# Recognition of an Acetobacter ABM domain by an antibody Fv

The target, an ABM domain-containing protein from Acetobacter: MSEEITVVAFVKAKPGAEQQVADAMKGCVAPTRQEAGNLSYVPQKDQDDPQTFVFVERWVSRQSLNEHMETPHFKAMIASVQDLLDAPVTVHVLKPLAGV

The starting Fv: VH: EVQLQQSGPELVKPGASVKVSCKASGYTSTHYAMYWVKQNHGESLEWIAYIVTREEVVFYNQKFQGKATVTLDKSSSTAFMHLNSLTSEDSAVYYCARLQYYKAFWGQGTLVTVSA VL: QAVVTQESALTTSPGETVTLTCRSSTGAVTELDAVNWVQEKPDHLFSGLIGVTNKRLPGVPARFSGSLTGDKAVLTITGAQTEDEAIYFCALLYDNRWVFGGGTKLTVL

The two are predicted to dock like this:
């Protein structure tokens, strides 16, 4: 059986590009939530650092996450922000620590 | 063109179990979610569960946990829903459906009648 | 707990434009609710019409359109036909769970 994963993806916008990055992230939400393997998909804004945005996601498997990254809506989002970022996107694929 | 063919009507007694099937044809992909939906006597609709077909992972509506069990036979592209411990409240038409990502294919429905 | 509300019944005539509405008890209906519209014809024959707010499904006549208006979702039938007499359900996707409205019975006289 595939094991459900939690994903945290950090997106750092260049100064002045924060709204454009936020809008691009929001535009990816509805089509991502239509993917069979997506359980939740929530872009969030760091309350202390206006340049930092985070996707908090749940997927039925790593394979479902990998297929998400091949979708037209994901690729469109990446293309729209690629020149607006202050750092590469970092992705953490997570599961709970034992016992918690 | 996706087609969903369900098994025929069931007449069963209280306390019995029933297994409804849903055979998918016309697909080119094994990566989708199949929903099961109940249509009650008053014609209201409730989702029961869905299965993510590649991973064979099932998610249940809390109201139907313990009542419904969903499985998939990948080799025949057939999903199954097992309903246990039937009561008159379970008498309904049950549908399988593919309802995600601009998809809305419905099976023809399976009437389940629970009669003493 | 979300409750999805639709008109219980509407009557129209062939050639008329009719609108069906879909409201949520939790607030305005938005693109994130991924509204679907489904048609039920006699003998429990269900057919999808609209997915994700306004995307007409393959084979669905162009007279059917979906939109968001104010705080609600709307299905519009432009130039209703007698074969459009049916029950129309809207469904909202909330936390990967579909919540169905009670259905609107459309009569075309």
């Amino acid at each position: 059986m595939s094991e459900e994963i939690t994903v945290v993806a950090f997106v750092k916008a260049k100064p002045g590009a924060e709204q454009q990055v936020a809008d691009a992230m929001k535009g990816c939400v509805a089509p991502t939530r239509q993917e069979a393997g997506n359980l939740s998909y929530v872009p969030q804004k760091d309350q202390d650092d206006p340049q930092t945005f985070v996707f908090v996601e749940r997927w039925v498997s790593r394979q479902s996450l990998n297929e998400h990254m091949e979708t037209p809506h994901f690729k469109a989002m990446i293309a729209s922000v690629q020149d607006l970022l202050d750092a590469p996107v970092t992705v953490h694929v997570l599961k709970p620590l034992a016992g918690v | 063109e996706v087609q969903l063919q369900q098994s025929g009507p069931e007449l069963v007694k209280p306390g019995a179990s029933v297994k409804v099937s849903c055979k998918a044809s016309g697909y080119t992909s094994t990566h989708y979610a199949m929903y099961w939906v109940k249509q009650n006597h008053g014609e209201s609709l409730e989702w029961i569960a869905y299965i993510v077909t590649r991973e064979e992972v099932v998610f249940y509506n809390q109201k139907f946990q313990g009542k419904a069990t969903v499985t998939l036979d990948k080799s025949s592209s057939t999903a199954f829903m097992h309903l246990n411990s039937l009561t008159s409240e379970d008498s309904a038409v049950y549908y399988c459906a593919r309802l995600q990502y601009y998809k809305a294919f419905w099976g023809q429905g399976t009437l389940v009648t629970v009669s003493a | 707990q979300a409750v999805v509300t639709q008109e219980s019944a509407l009557t129209t005539s062939p050639g008329e434009t009719v609108t069906l509405t879909c409201r949520s008890s939790t607030g305005a209906v938005t693109e994130l609710d991924a509204v679907n519209w489904v048609q039920e014809k006699p003998d429990h024959l269900f057919s999808g019409l609209i997915g994700v707010t306004n995307k007409r499904l393959p084979g669905v006549p162009a007279r059917f359109s979906g939109s968001l208006t104010g705080d609600k979702a709307v299905l519009t039938i432009t130039g209703a036909q007698t074969e459009d007499e049916a029950i129309y359900f809207c469904a909202l996707l909330y936390d990967n769970r579909w919540v169905f409205g009670g259905g609107t019975k459309l009569t075309v006289l």

The site includes a helical stretch from K26 to Q34, the loop and strand that follow through L39, and a second region from V60 to H73. Binder residues are marked VH or VL and numbered sequentially along each chain, not by an antibody scheme; unmarked residues belong to the target. All structures and outcomes here come from a structural model and are plausible predictions, untested by experiment. Each variant is compared with the template, the best design up to that point.

## The light chain along the V29 helix

The first variant, VL L32D, replaces a CDR-L1 leucine that rests against V29. Predicted binding worsens, and the starting design remains the template. The model cannot place the variant reliably, but a carboxylate is probably a poor partner for valine's nonpolar side chain.

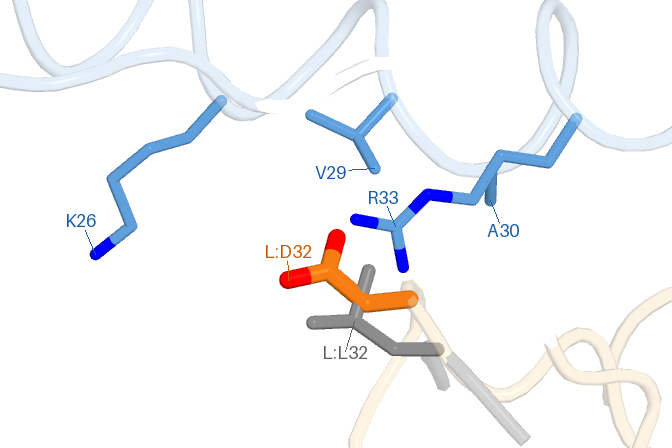
VL L32D near K26, V29, A30 and R33, with the old side chain gray, the new one orange and target residues blue. Dashes in these pictures mark polar contacts in a single prediction; only those that persist from model to model count as bonds in the text.

In VH H31S + VL L32F + VL N96R, the histidine being replaced hydrogen-bonds to E67, the leucine touches V29, and the CDR-L3 asparagine lies against L39 and bonds to the backbone of N38 and L39. The result is a predicted gain in affinity, and all three mutations enter the template. VL F32 reaches K26 as well as V29, VL R96 bonds to the backbone of R33 and N38, and VH S31 only grazes E67. Nearby, VL V52 picks up A30 and P31, and VH Y101 picks up E35. Broader coverage of the helix may explain the gain, though no single mutation can be credited.

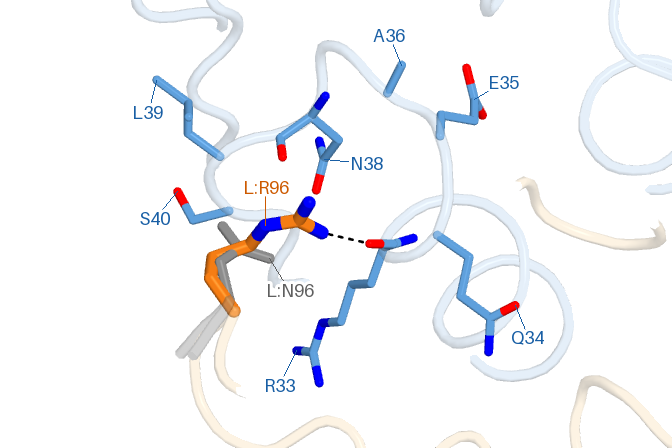
VL N96R beside R33, N38, L39 and neighboring target residues.

VL N36S shortens a CDR-L1 side chain that only brushes Q34. There is reason to expect binding that is neither stronger nor weaker, and the template keeps asparagine. Serine makes the same faint contact, so little seems to depend on which small polar residue sits here.

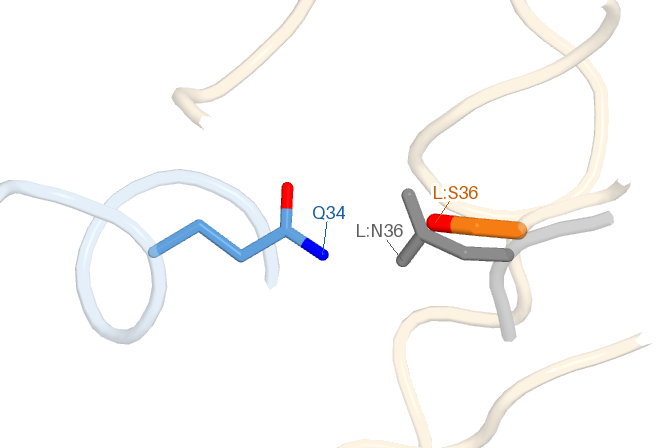
VL N36S beside Q34.

VL F32D removes the ring lying across K26 and V29. Set against the template, this variant is a much weaker binder in the model. Aspartate merely skims V29, A30 and R33. Despite the basic residues nearby, this patch appears to reward nonpolar surface, which both valine and the stem of a lysine can meet.

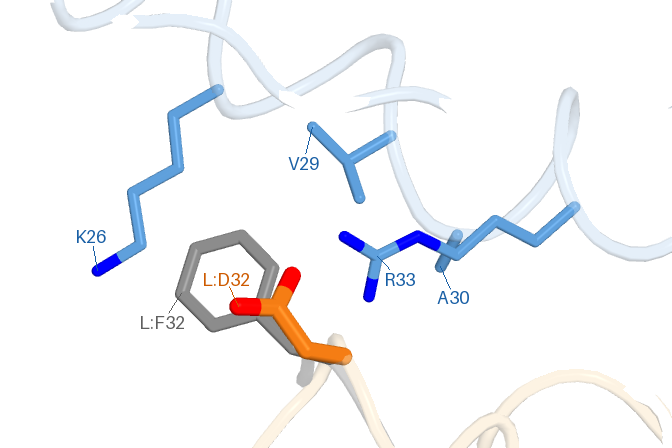
VL F32D with K26, V29, A30 and R33.

## The CDR3 loops and their neighbors around Q34

VL L93F changes a CDR-L3 leucine in contact with R33. The variant is expected to bind more strongly than the template, and it takes over that role. Phenylalanine covers both R33 and Q34, although VL A34 gives up its packing against Q34. A flat ring plausibly suits the long stems and planar ends of arginine and glutamine.

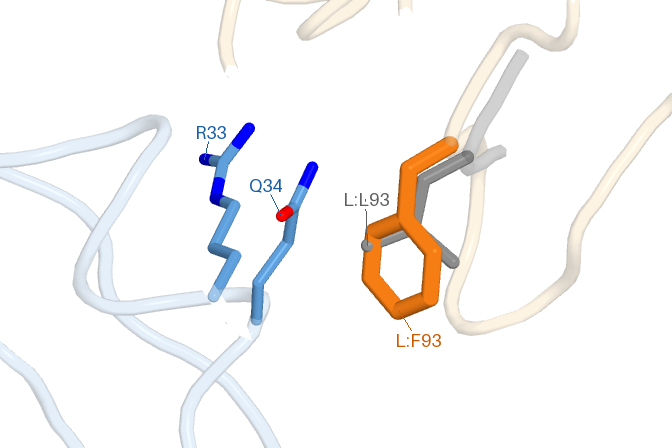
VL L93F against R33 and Q34.

The next variant is VH S29F + VH Y101A + VL V29I. VH S29 and VL V29 have no regular partner on the target, whereas VH Y101, in CDR-H3, spans P31, Q34, E35, T71 and H73. Modelled binding worsens sharply, and no dependable complex emerges. The loss of a ring that bridges both regions of the site is the likeliest cause, though the other mutations could disturb their loops.

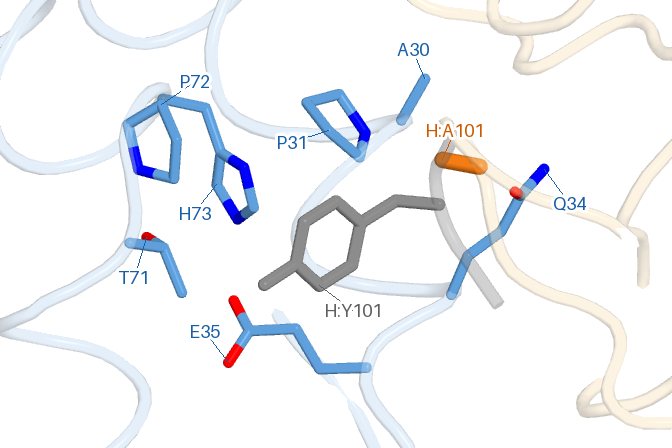
VH Y101A, with the variant laid onto the earlier design's pose, near P31, Q34, E35, T71 and H73.

VH Y32L + VH V52I + VL F93E alters a tyrosine at the edge of A36, a valine seated against A36, and the ring over R33 and Q34. A large loss of affinity is predicted. VL E93 hydrogen-bonds to Q34 but forms no salt bridge with R33, both new VH side chains touch the target only lightly, and VL A34 loses its backbone hydrogen bond to Q34. An exposed polar bond is probably poor compensation for the lost packing.

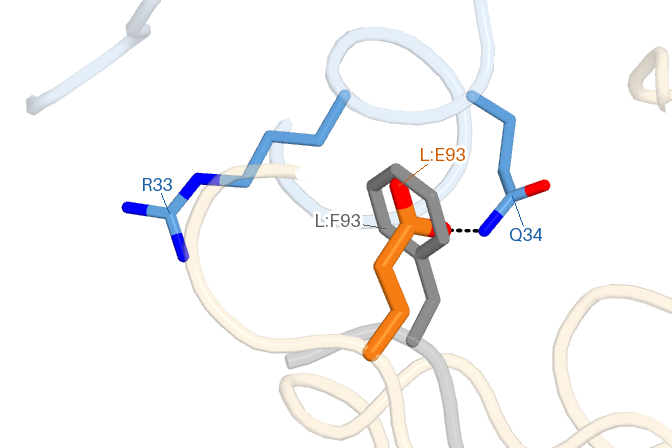
VL F93E with R33 and Q34.

In VH R54L + VH Y102F + VL R96S, the CDR-H2 arginine lies along Q63 and forms a salt bridge with E67, the tyrosine grazes P31, and the VL arginine rests on L39. There is reason to expect far weaker binding. The model settles on no clear arrangement. Leucine cannot pair with E67 and serine has little reach, so either arginine may be missed.

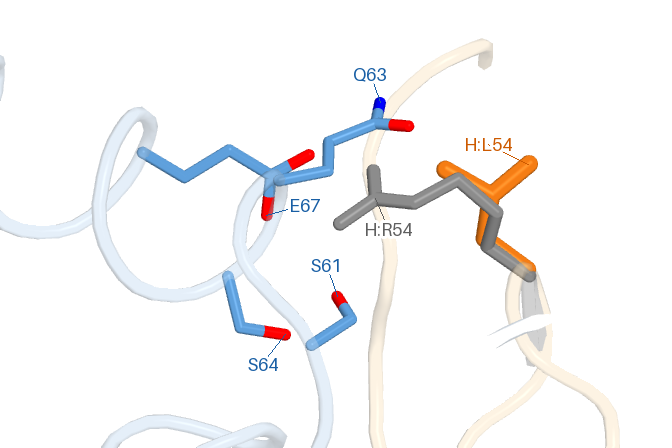
VH R54L near S61, Q63, S64 and E67.

VH V52I + VH Y101P + VL N36K changes the valine on A36, the bridging tyrosine and the asparagine at the fringe of Q34. Compared with the template, it is predicted to be a far weaker binder. VH I52 reaches V60 as well as A36 and VL K36 stays peripheral, but VH P101 retains only Q34. Proline offers less surface and constrains the backbone, which could outweigh the new bonds from VL R96 to the backbone of E35 and A36.

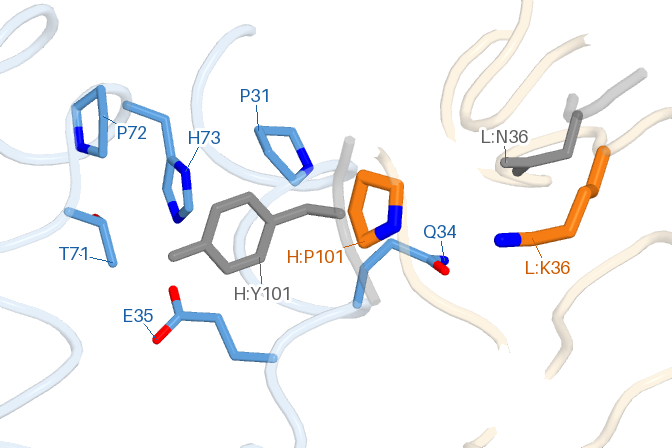
VH Y101P and VL N36K with P31, Q34, E35, T71 and H73.

VL A34H enlarges a CDR-L1 residue whose backbone hydrogen-bonds to Q34. This variant will presumably bind much more weakly than the template. Histidine contacts A30 and hydrogen-bonds to R33, but the bond to Q34 disappears. VH Y101 also loses Q34, VL V52 loses P31, and VL F93 loses R33. The larger side chain seems to win its contacts by displacing those of its neighbors.

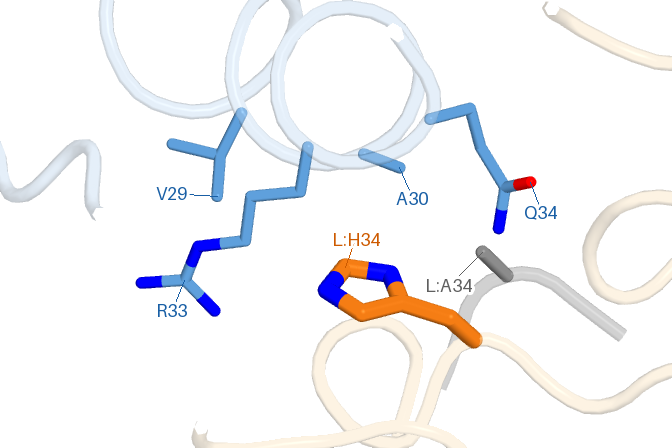
VL A34H among V29, A30, R33 and Q34.

VH Y101I + VL F32H replaces both the bridging tyrosine and the phenylalanine on K26 and V29. Predicted binding falls steeply. Isoleucine keeps only P31, and the more polar histidine makes no lasting contact. VH Y102 now engages P72 and H73, apparently without making up for the two lost rings.

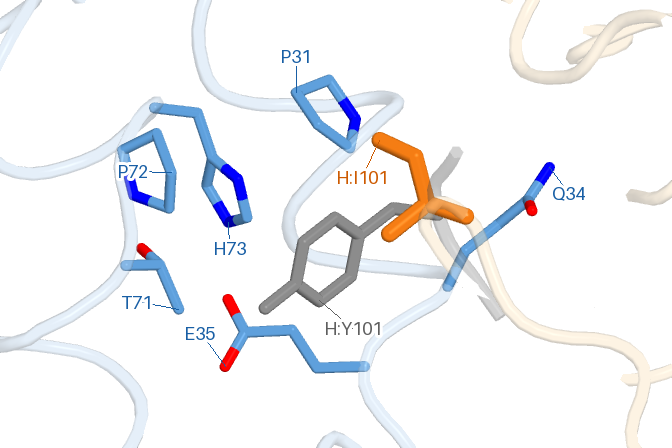
VH Y101I near P31, Q34, E35, P72 and H73.

VH F59W + VL F93W enlarges two rings, the first lying on L39 and V60 and the second on R33 and Q34. The model returns a loss of affinity, and the template keeps both phenylalanines. Each tryptophan retains the same partners, and VL W93 adds a hydrogen bond to the R33 backbone, so the contacts do not explain the result.

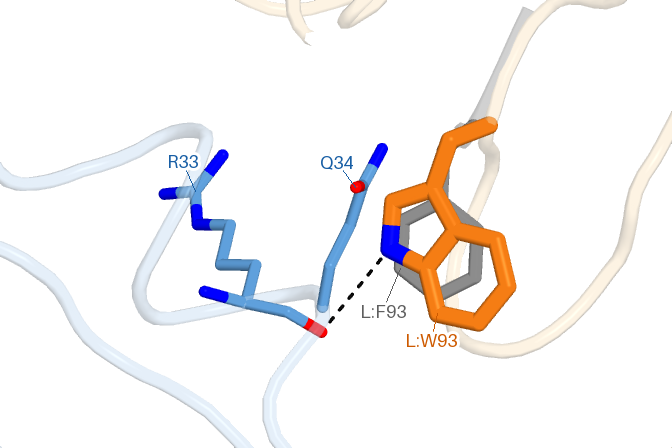
VL F93W against R33 and Q34.

## CDR-H2 near S61 and S64, and the surrounding loops

In VH E55L + VL A34Y, the glutamate being replaced touches S2, V60 and S61 and hydrogen-bonds to S61 and S64, while the alanine bonds to Q34 through its backbone. Binding can be expected to weaken greatly. The model yields no trustworthy placement. Leucine cannot accept bonds from serine hydroxyls, and tyrosine may crowd the helix as histidine seems to.

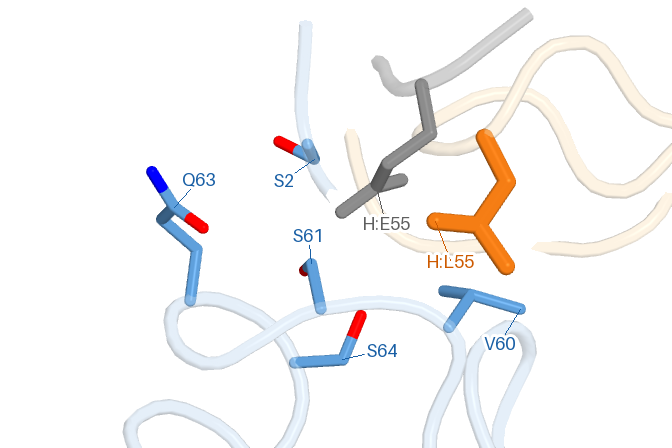
VH E55L, with the variant laid onto the earlier design's pose, near S2, V60, S61 and S64.

VH Y102N + VL R97N changes a CDR-H3 tyrosine that skims P31 and a CDR-L3 arginine with no consistent target contact. Set against the template, the variant is a stronger binder in the model, and both mutations are carried forward. Neither asparagine holds the target, but VH Y101 gains a backbone-to-backbone hydrogen bond with Q34. VL R96 also sits close to R58, a potentially repulsive pairing. The benefit is probably indirect, perhaps from better seating of the loops.

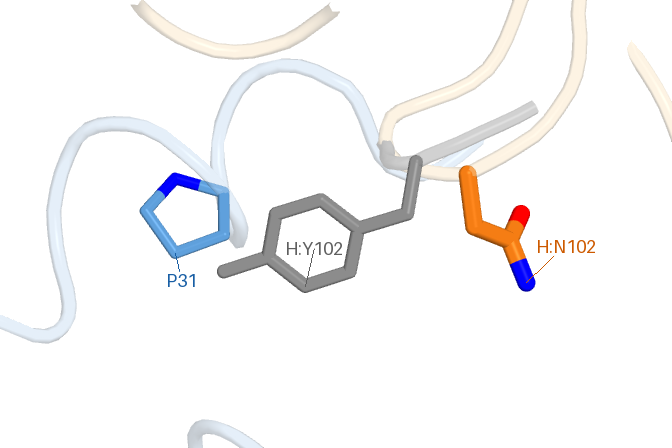
VH Y102N beside P31.

VH R54S + VH Y101D + VL F32L replaces the arginine now bonded to Q63, S64 and E67, the tyrosine over P31, Q34, E35 and H73, and the ring on K26 and V29. Much weaker binding than the template's is expected. Serine just reaches Q63 and E67, aspartate only brushes P72, and leucine keeps V29 alone. VH N102 forms bonds to P31 and Q34, but these seem too little to offset shrinking three well-placed side chains.

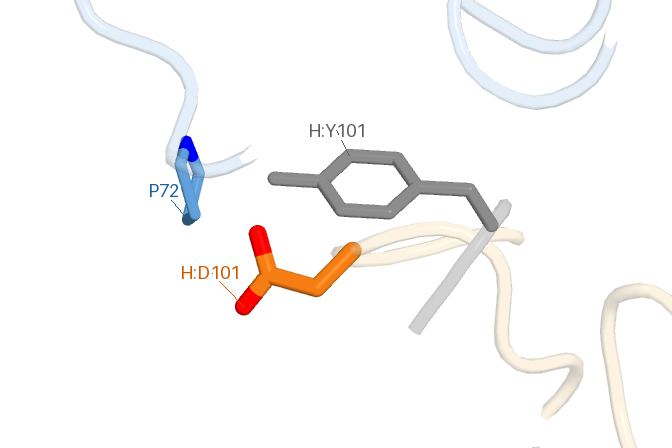
VH Y101D near P72, with the old binder laid onto the new pose.

VH E55W + VL F32I exchanges the glutamate bonded to S61 and S64, together with the phenylalanine on K26 and V29. Computed binding worsens considerably. Tryptophan spreads over V60, S61, Q63 and S64 and still bonds to S61, yet neither it nor VH R54 bonds to S64. Isoleucine loses K26. Both the broken polar network and the reduced helix coverage may contribute.

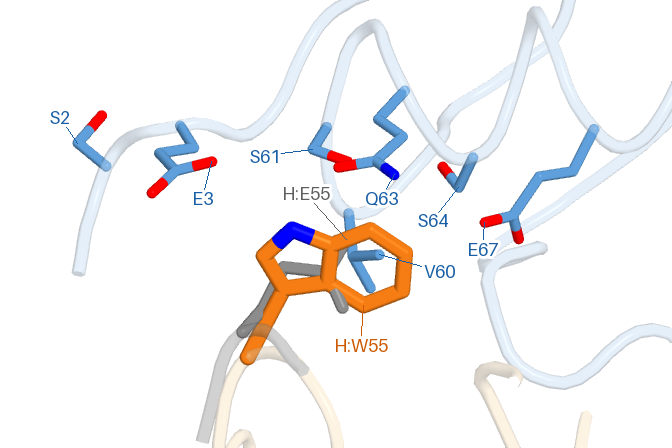
VH E55W with S2, V60, S61, Q63 and S64.

VH R54S + VL F93L removes the salt-bridging arginine and returns the residue over R33 and Q34 to leucine. The prediction is a large drop in affinity. Serine keeps only a slight contact with Q63, and leucine touches R33 alone. The reversion undoes an earlier predicted gain, and losing the bonds to Q63, S64 and E67 probably adds to the cost.

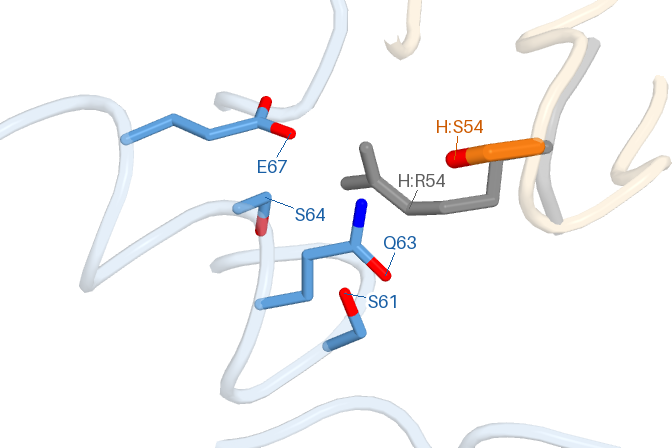
VH R54S near S61, Q63, S64 and E67.

VH Y32F + VH E55Y + VH F59L alters the tyrosine bordering A36, the serine-binding glutamate and the ring on L39 and V60. There is reason to expect much weaker binding. VH F32 no longer meets the target, and VH L59 only grazes L39. VH Y55 bonds to S61, but both it and VH R54 lack a bond to S64. As with tryptophan, a ring appears unable to maintain the glutamate's network, although thinner packing at L39 and V60 could matter as much.

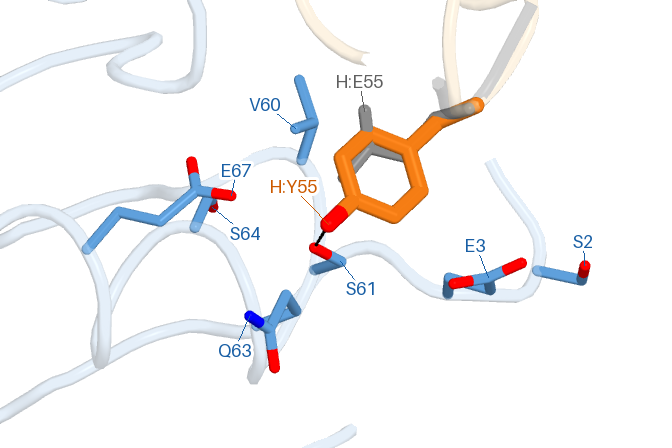
VH E55Y with S2, V60, S61, Q63 and S64.

## What the target asks of a binder

The best design carries VH H31S + VH Y102N + VL L32F + VL L93F + VL N96R + VL R97N. It is predicted to bind far more strongly than the starting Fv, through a confidently modelled interface.

Its sequence: VH: EVQLQQSGPELVKPGASVKVSCKASGYTSTSYAMYWVKQNHGESLEWIAYIVTREEVVFYNQKFQGKATVTLDKSSSTAFMHLNSLTSEDSAVYYCARLQYNKAFWGQGTLVTVSA VL: QAVVTQESALTTSPGETVTLTCRSSTGAVTEFDAVNWVQEKPDHLFSGLIGVTNKRLPGVPARFSGSLTGDKAVLTITGAQTEDEAIYFCALFYDRNWVFGGGTKLTVL

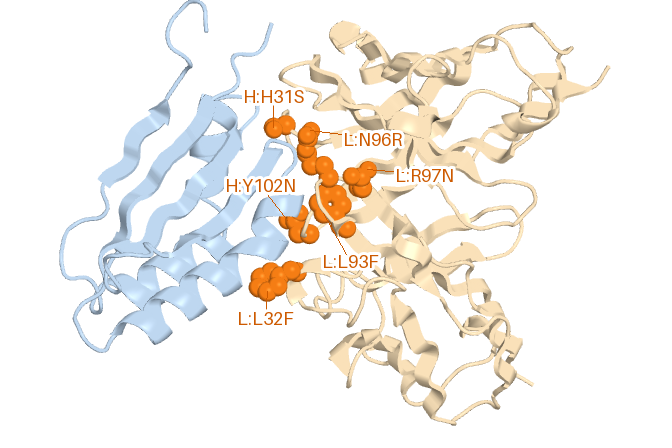
The whole final complex, with the target pale blue, the binder pale orange and side chains that differ from the start shown as orange spheres.

Along the K26 to Q34 helix, the predictions favor phenylalanine at VL 32 over K26 and V29, and at VL 93 over R33 and Q34. Between them, they favor a small alanine at VL 34, with its backbone bonded to Q34. Single mutations support each of these preferences.

Elsewhere the evidence comes from combined mutations and is less certain. The model favors tyrosine at VH 101, bridging P31, Q34, E35 and H73. It favors arginine at VH 54 for Q63, S64 and E67, and glutamate at VH 55 for S61 and S64. VH V52 and VH F59 supply nonpolar cover for A36, L39 and V60, while VL R96 reaches L39 and its backbone.

The predictions argue against acidic residues in place of the aromatic anchors, bulk at VL 34, and large hydrophobic replacements for VH E55. Additional contacts seem of little value when they displace the packing and hydrogen bonds already in place.